Designing a minibinder against the lactose-specific EIIA component

The target was the PTS system lactose-specific EIIA component from Staphylococcus aureus.

Target sequence: MNREEVQLLGFEIVAFAGDARSKFLEALTAAQAGDFAKADALIEEGNNCIAEAHRAQTSLLAKEAQGDDIAYSVTMMHGQDHLMTTILLKDLMKHLLEFYKRG

Starting binder sequence: SSKKERAKAVMKQLFANLARLLYKKMKKYGLDLSDLDELIELMKEVLKAMDNLDDDEDIFEISDEEYLKAKRKVYKKLAKIFRQIRRAEAQ

The predicted pose of the binder on its target:
């Protein structure tokens, strides 16, 4: 994969990870307002966005495993950072919702 | 300031390159370009929001709420465009 292809894949990961983060943050706002049905729906949408980001990441890993040369891209590195931090937020979501349910 | 103007110039170049790559991809599959046009307008909103940042803000450590809100709109539109491209590629 050349640099332009890797850059576009990196932007794809950034887009889906960023959209997922926005949905998780909206879910916390909904939970804070007591709307747990809306919060759960937003979490599901965010999880779907993470799955879409993973698809892009898996395509890159598959090409690397096939022995393809993968061009370096700072945008791809940035996309990985976005995805990993968003997955951490995903893993915390149920615990954060429980705090709002207790309060 | 020259630091803020350099950061804005870098962001503008990244946006221009992304828009060019998306145009090529969308044109290849005969996709309607209206979502790309909307993305470009949202990118301009991000650049405008950068004008309100402190002169010494680091482009990677920006926490300004107006700027972050504008970027979230870009992420959402961009995700929509990538879904269109993926759907076209699967056919």
């Amino acid at each position: 994969m050349n640099r332009e292809e890797v850059q576009l894949l990196g932007f794809e990961i950034v887009a889906f990870a960023g959209d997922a983060r926005s949905k998780f943050l909206e879910a916390l706002t909904a939970a804070q307002a007591g709307d747990f049905a809306k919060a759960d729906a937003l979490i599901e949408e965010g999880n779907n966005c993470i799955a879409e980001a993973h698809r892009a990441q898996t395509s890159l890993l598959a090409k690397e495993a096939q022995g393809d040369d993968i061009a370096y891209s700072v945008t791809m590195m940035h996309g990985q950072d976005h995805l990993m931090t968003t997955i951490l937020l995903k893993d915390l979501m149920k615990h954060l919702l429980e705090f709002y349910k207790r309060g | 300031s020259s630091k803020k103007e350099r950061a804005k110039a870098v962001m503008k170049q990244l946006f221009a390159n992304l828009a060019r790559l998306l145009y090529k991809k969308m044109k290849k599959y005969g996709l309607d370009l209206s979502d790309l046009d909307e993305l470009i307008e949202l990118m301009k909103e991000v650049l405008k929001a950068m004008d309100n940042l402190d002169d010494d803000e680091d482009i990677f450590e920006i926490s300004d709420e107006e700027y972050l809100k504008a970027k979230r709109k870009v992420y959402k539109k961009l995700a929509k465009i990538f879904r269109q491209i993926r759907r076209a590629e699967a056919q």

All structures and binding changes below came from computational predictions of each complex, and none was measured.

The first mutant changed binder Arg72 to Ala, and with this replacement predicted binding went up. Both side chains, on helix 3, only grazed target Ser22. Nearby, binder Tyr75 gained packing against target Asp19, while binder Asn17 lost its hydrogen bond to target Gln7. Removing a long, little-used side chain may have let the helix settle better. This mutant became the reference, the design on which further replacements were made.

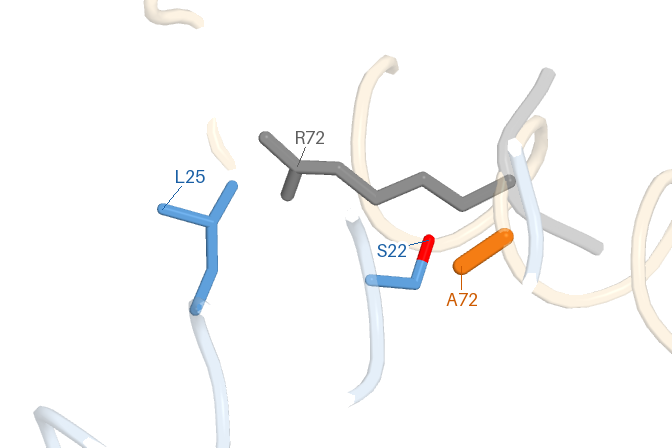
Binder Arg72 to Ala near target Ser22 and Leu25, with the old side chain gray, the new one orange and target residues blue. Only one of the repeated predictions is pictured each time, with dashes for its possible hydrogen bonds; some don't hold up in repeat predictions, and the text doesn't count them.

The Arg86 to His mutant looked like a worse binder than the reference in the prediction. On helix 3, the arginine had formed salt bridges with target Glu12 and Glu52, hydrogen bonded to the Glu52 backbone and rested against target Phe16, Glu52 and Arg55. Histidine, shorter and mostly uncharged, reached only Glu12. Spanning both acids probably needed the length and charge of arginine, which was kept.

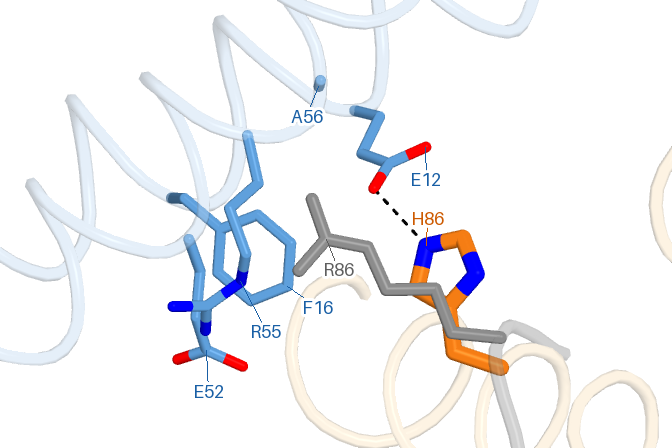
Binder Arg86 to His, with target Glu12, Phe16, Glu52, Arg55 and Ala56.

When Glu61 to Thr was introduced into the binder, the modelled complex was about as tight as before. This loop position made no lasting contact with the target in either form, and the reference stayed unchanged.

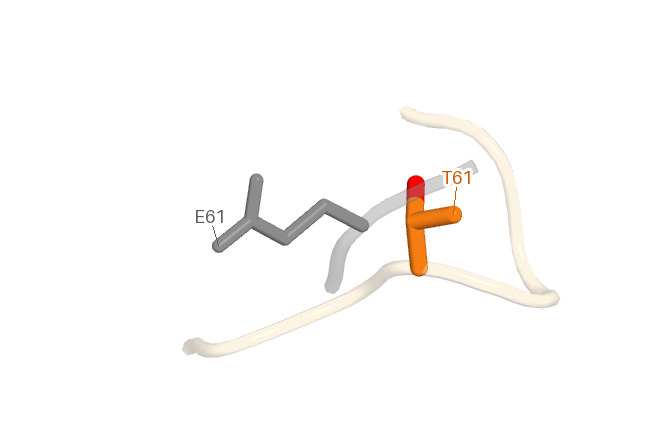
Binder Glu61 to Thr, with no target residue close enough to draw.

For the mutant combining Tyr75 to Leu, Leu78 to Phe, Ala79 to Ile and Phe82 to Lys, predicted affinity fell far below the reference. These helix 3 residues had covered a largely nonpolar target surface, with binder Phe82 alone touching target Leu8, Phe11, Glu12, Ala15 and Phe16. The mutant could not be placed reliably on the target and was dropped. Burying a lysine charge was a plausible cause, though the replacements were not separated.

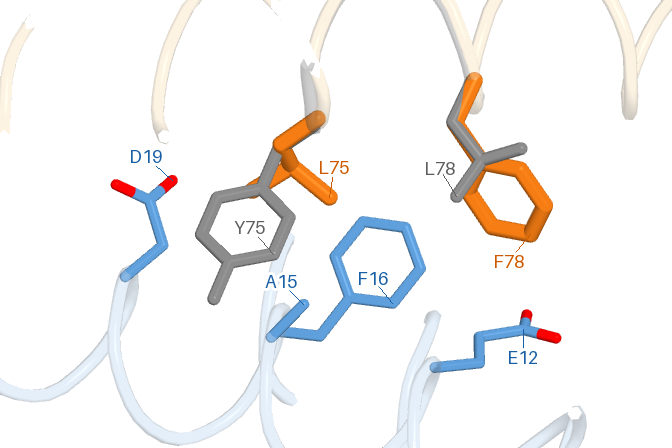
Binder Tyr75 to Leu and Leu78 to Phe, with the old binder overlaid on the new pose, near target Glu12, Ala15, Phe16 and Asp19.

Swapping binder Leu78 to Ile gave a weaker predicted binder, so leucine stayed. Both side chains lay against target Ala15, but contacts shifted elsewhere. Helix 1 gained some, while the salt bridge from binder Lys24 to target Glu4 and the packing of binder Tyr75 on target Asp19 were among those lost. Isoleucine branches close to the backbone and may have nudged helix 3 out of its earlier fit.

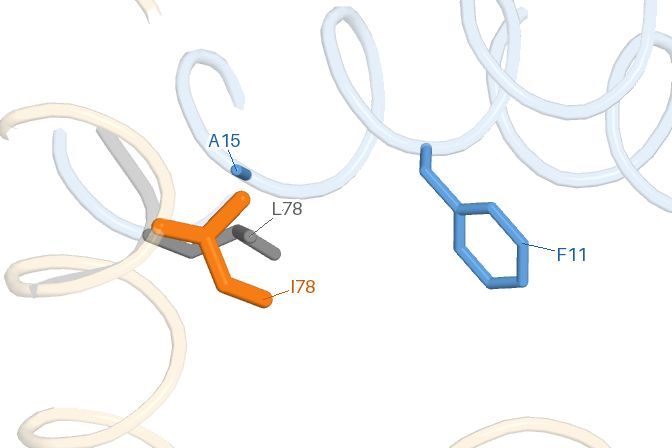
Binder Leu78 to Ile beside target Phe11 and Ala15.

In the computational screen, the binder replacements Glu57 to Asp, Ile59 to Val, Lys76 to Arg and Ala79 to Lys left binding about unchanged. The two loop positions had no steady hold on the target. Arg76 and Lys79 each formed a salt bridge with target Asp19, but both approached the like charge of target Lys23, and binder Phe82 and Arg86 lost their packing on target Phe16. Gains and losses may have cancelled, and the set was not kept.

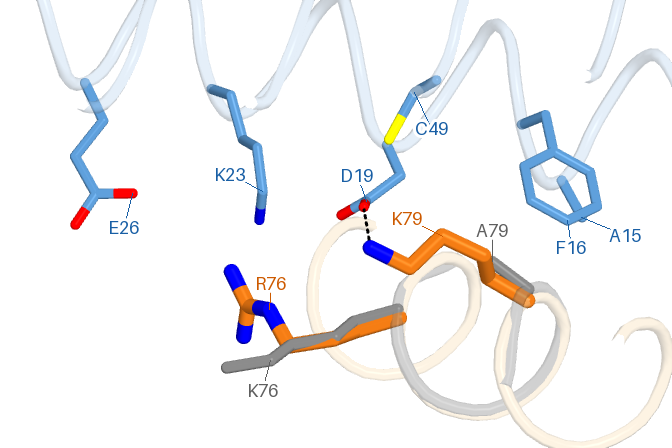
Binder Ala79 to Lys and Lys76 to Arg, with target Phe16, Asp19, Lys23 and Cys49 among the residues drawn.

With Leu21 to Arg, Lys24 to Asn, Lys76 to Arg and Phe82 to Lys applied to the binder, predicted binding dropped sharply. No trustworthy pose emerged, and the mutant was discarded. In the reference, binder Leu21 and Lys24 had held target Glu4 through packing and a salt bridge, respectively. Lys82 was the only replacement shared with the earlier large loss, which cast suspicion on it without isolating it.

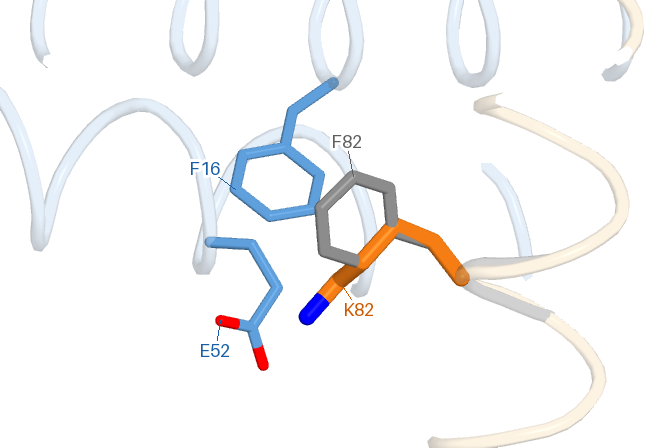
Binder Phe82 to Lys, with the old binder overlaid on the new pose, near target Phe16 and Glu52.

The Asn17 to Leu mutant looked like a slightly better binder in the model. On helix 1, asparagine had only brushed target Gln7 and Phe11. Leucine settled against the Phe11 ring, and binder Leu21 gained contact with target Leu8. A nonpolar side chain probably suited this greasy patch a little better. The mutant became the reference.

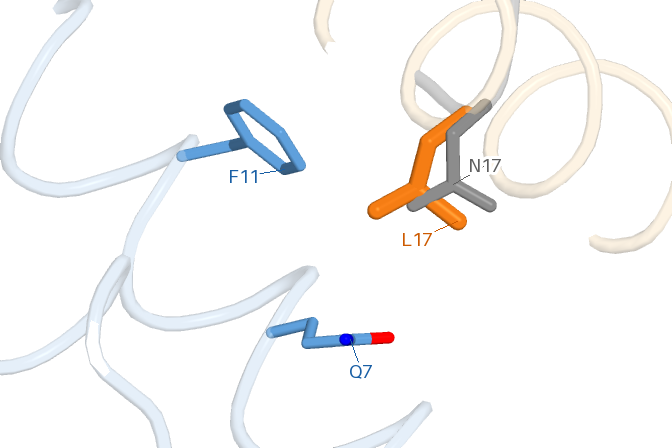
Binder Asn17 to Leu beside target Gln7 and Phe11.

When Val10 to Ile, Leu17 to Asn, Tyr75 to Glu and Ala79 to Lys were introduced into the binder, the computed complex was weaker. Position 10 stayed out of contact, and Asn17 gave up target Phe11. Glu75 still touched target Gly18 but no longer Asp19, whose negative charge may have repelled it. Lys79 again paired with target Asp19 while sitting near target Lys23. The new salt bridge apparently did not cover the losses, and the reference stood.

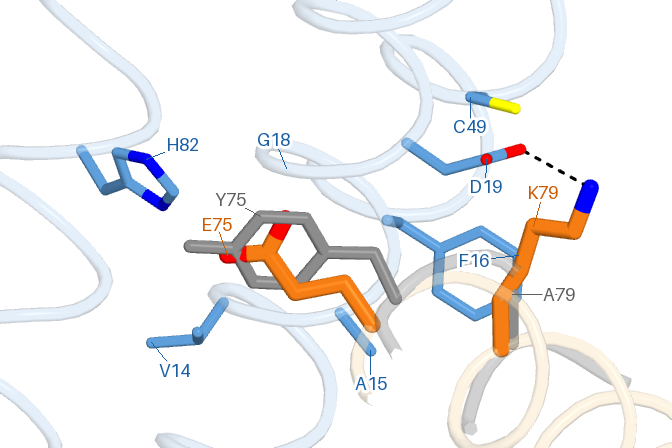
Binder Tyr75 to Glu and Ala79 to Lys, with target residues including Ala15, Phe16, Gly18 and Asp19.

For the mutant carrying Ala16 to Pro, Lys27 to Glu, Leu31 to Ile and Glu41 to Ala, expected affinity was diminished, and it was set aside. None of these positions held a steady target contact, yet binder Leu17 came off target Phe11 and binder Leu21 off target Leu8. Proline interrupts helical hydrogen bonding, so distortion of helix 1 was a reasonable but untested explanation.

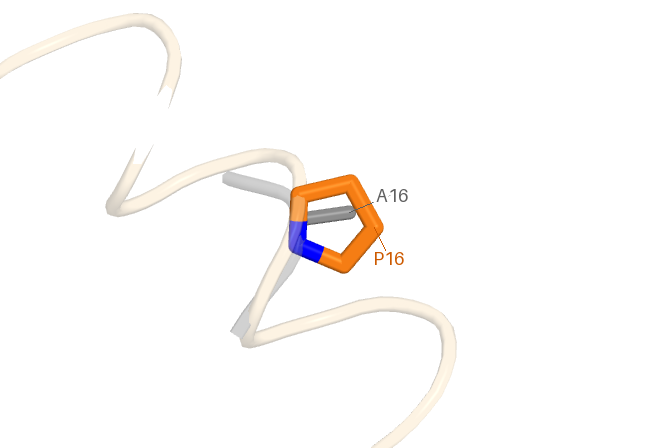
Binder Ala16 to Pro, with no target residue near enough to show.

Swapping Lys3 to Arg, Leu18 to Tyr, Glu61 to Thr and Leu78 to Ala produced a stronger predicted binder. Binder positions 3 and 61 remained off the interface. On helix 1, Tyr18 kept the contact with target Phe11 and added packing and a hydrogen bond to target Thr75. The small Ala78 met target Phe11, where leucine had met Ala15. Binder Leu22, Tyr75 and Lys76 gained packing on target Phe11, Ala15 and Asp19, respectively, suggesting a closer fit of both helices. All four replacements entered the reference.

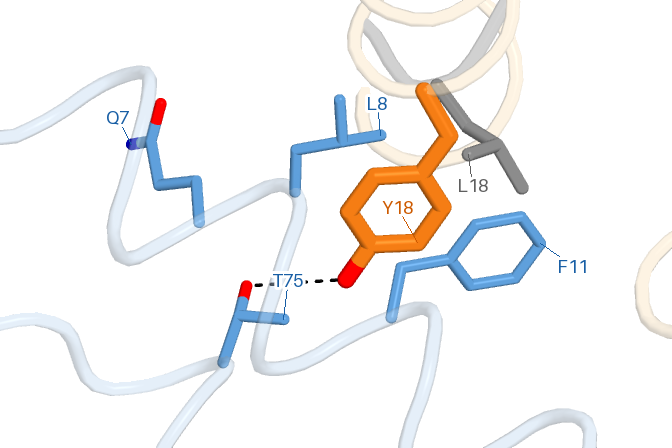
Binder Leu18 to Tyr, with target Gln7, Leu8, Phe11 and Thr75.

In the screen, returning binder Tyr18 to Leu was predicted to leave binding about the same. The hydrogen bond to target Thr75 disappeared, and binder Leu22 and Ala78 left target Phe11, but binder Leu17 picked up target Gln7 and Phe11. Tyrosine therefore seemed unnecessary for the preceding gain. Ala78 was a plausible contributor, though it was not tested alone. The reference kept Tyr18.

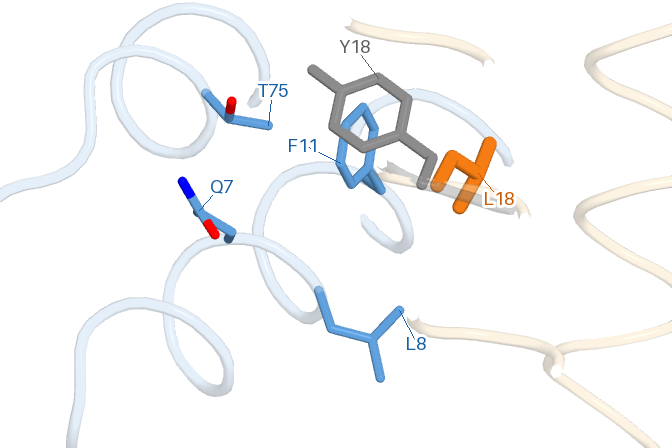
Binder Tyr18 to Leu, with target Gln7, Leu8, Phe11 and Thr75.

Once Phe82 to Asn was applied to the binder, predicted binding fell steeply. The ring had filled the space among target Leu8, Phe11, Glu12, Ala15 and Phe16, and with a small polar amide there the model found no dependable arrangement of the complex. This single replacement supported the reading of Phe82 as a hydrophobic anchor, and phenylalanine was retained.

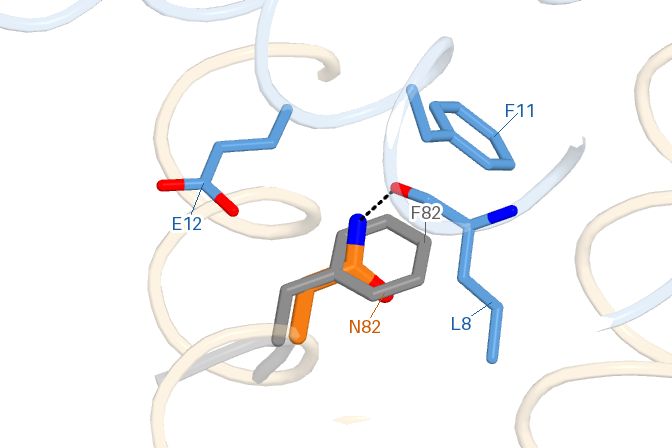
Binder Phe82 to Asn, with the old binder overlaid on the new pose, near target Leu8, Phe11 and Glu12.

The mutant with Ser1 to Arg, Tyr18 to Leu, Leu21 to Gln and Tyr75 to Glu looked like a worse binder in the prediction and was not kept. Arg1 made no stable contact, and Leu18 lost target Thr75. Gln21 hydrogen bonded to target Glu4, but binder Lys24 lost its salt bridge there. Glu75 gained a hydrogen bond to target His82 while giving up target Val14 and Asp19. The new polar contacts may have been a poor trade for the aromatic packing at position 75.

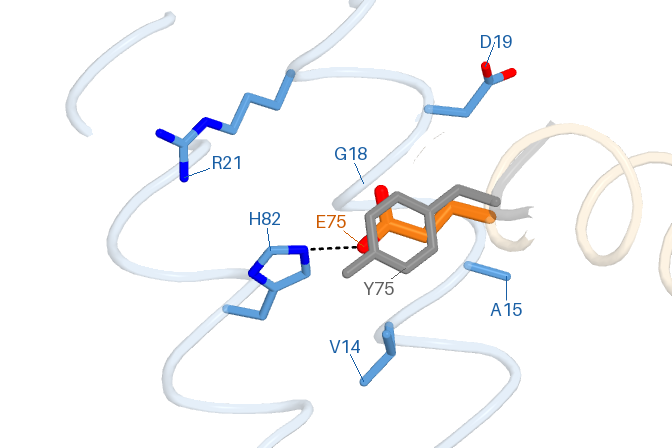
Binder Tyr75 to Glu, with target Val14, Ala15, Gly18, Asp19, Arg21 and His82.

When binder Arg83 to Lys was introduced, the predicted strength of the complex hardly differed. Lysine still lay against target Phe16 but lost the salt bridge to target Glu52. That bridge seemed dispensable, perhaps because binder Arg86, a turn along helix 3, engaged the same acid. Arg83 stayed in the reference.

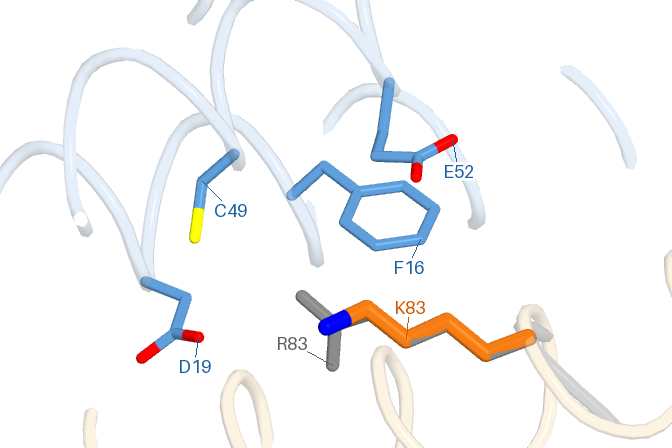
Binder Arg83 to Lys, with target Phe16, Asp19, Cys49 and Glu52.

For the binder with Ala7 to Gln, Tyr18 to Leu, Lys71 to Gln and Tyr75 to Asp, computed affinity was lower than for the reference. Positions 7 and 71 had no regular target partner, and Leu18 had been tolerated alone. Tyr75 had stretched across target Val14, Ala15, Gly18 and Asp19, whereas aspartate touched only Gly18. A short acid near target Asp19 was the likeliest cause, and the set was dropped.

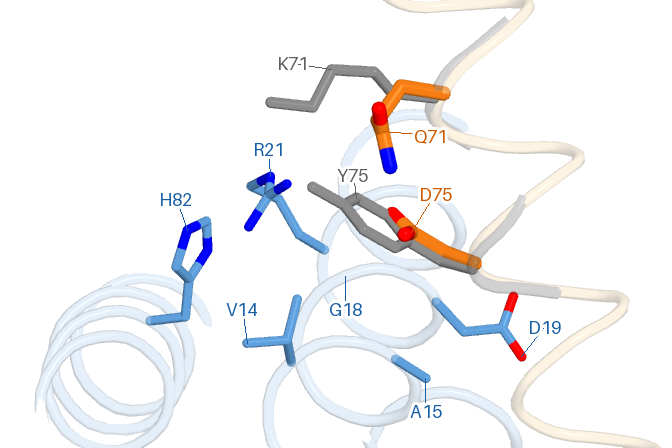
Binder Tyr75 to Asp and Lys71 to Gln, with target Val14, Ala15, Gly18, Asp19, Arg21 and His82.

Swapping Tyr18 to Leu, Ala19 to Val, Leu31 to Ile and Lys76 to Arg left the binder slightly weaker in the model. Its Val19 and Ile31 did not engage the target. Arg76 remained on target Asp19 but came near target Lys23, and binder Arg83 lost its salt bridge to target Glu52. At target Phe11, binder Leu17 and Leu21 took over from Leu22 and Ala78. No single contact clearly explained the small decline, and the reference was unchanged.

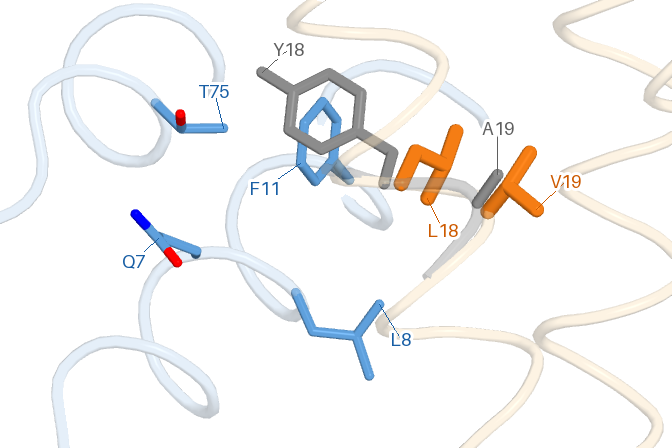
Binder Tyr18 to Leu and Ala19 to Val, with target Gln7, Leu8, Phe11 and Thr75.

In the screen, the binder replacements Leu21 to Trp, Tyr75 to His, Phe82 to Lys and Arg83 to Lys were predicted to weaken binding greatly. The pose was too uncertain for new contacts to be read. Losing the Phe82 ring was probably enough, although the packing of Leu21 on target Glu4 and Leu8, and of Tyr75 around target Gly18, was also at stake. The mutant was discarded.

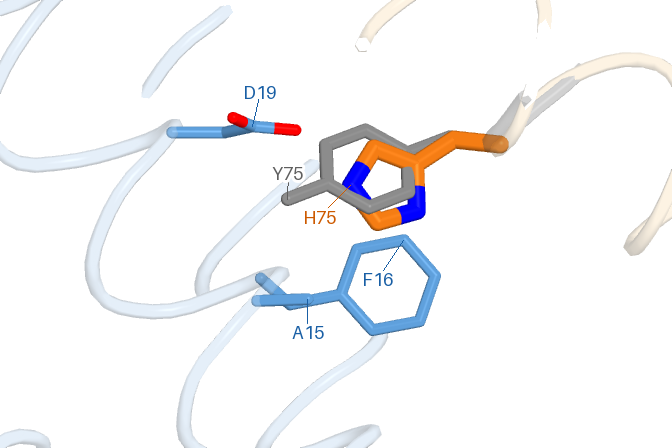
Binder Tyr75 to His, with the old binder overlaid on the new pose, near target Ala15, Phe16 and Asp19.

With Tyr18 to Leu, Phe60 to Asp, Thr61 to Glu and Tyr75 to Glu applied to the binder, predicted binding went down. In the loop, Asp60 lost the contact that phenylalanine had made with target His78, while position 61 stayed clear. Glu75 kept only target Gly18. Since the exchanges at 18 and 61 had mattered little alone, trading one or both rings at 60 and 75 for acids probably caused the loss. None of these replacements was kept.

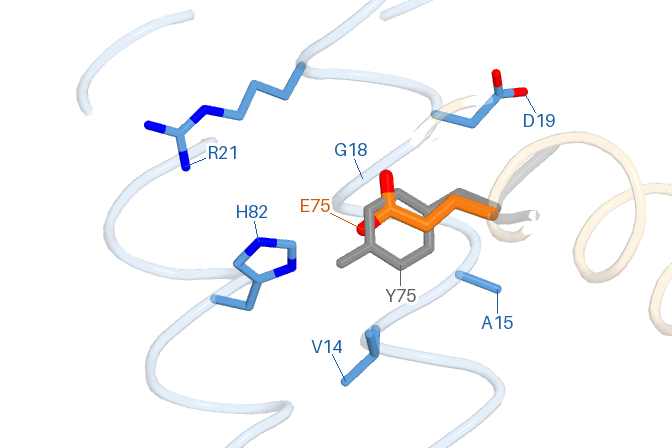
Binder Tyr75 to Glu near target Val14, Ala15, Gly18, Asp19, Arg21 and His82.

The best design overall carried Lys3 to Arg, Asn17 to Leu, Leu18 to Tyr, Glu61 to Thr, Arg72 to Ala and Leu78 to Ala. It was predicted to bind far better than the starting binder, with a confidently modelled interface.

Final binder sequence: SSRKERAKAVMKQLFALYARLLYKKMKKYGLDLSDLDELIELMKEVLKAMDNLDDDEDIFTISDEEYLKAKAKVYKKAAKIFRQIRRAEAQ

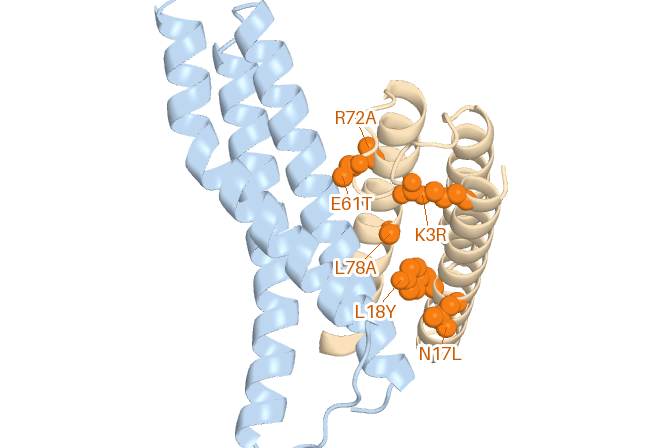
The whole final complex, with the target pale blue, the binder pale orange and the side chains that differ from the start as orange spheres.

Taken together, the predictions favored a binder whose helix 3 set Phe82 into the patch around target Leu8, Phe11, Ala15 and Phe16, with Arg86 spanning target Glu12 and Glu52. They also favored Tyr75 lying over target Val14, Ala15, Gly18 and Asp19, although that position was only changed alongside others. Alanine suited binder position 72 and possibly 78, and position 83 accepted arginine or lysine. On helix 1, they favored nonpolar packing around target Leu8 and Phe11, with tyrosine or leucine at 18, leucines at 21 and 22 and a slight preference for leucine at 17, while binder Lys24 paired with target Glu4. Extra salt bridges to target Asp19, close to target Lys23, brought no evident benefit. The binder choices to avoid were polar or charged residues at 82, histidine at 86, isoleucine at 78 and, on the evidence of combined replacements, acids at 75 and proline within helix 1.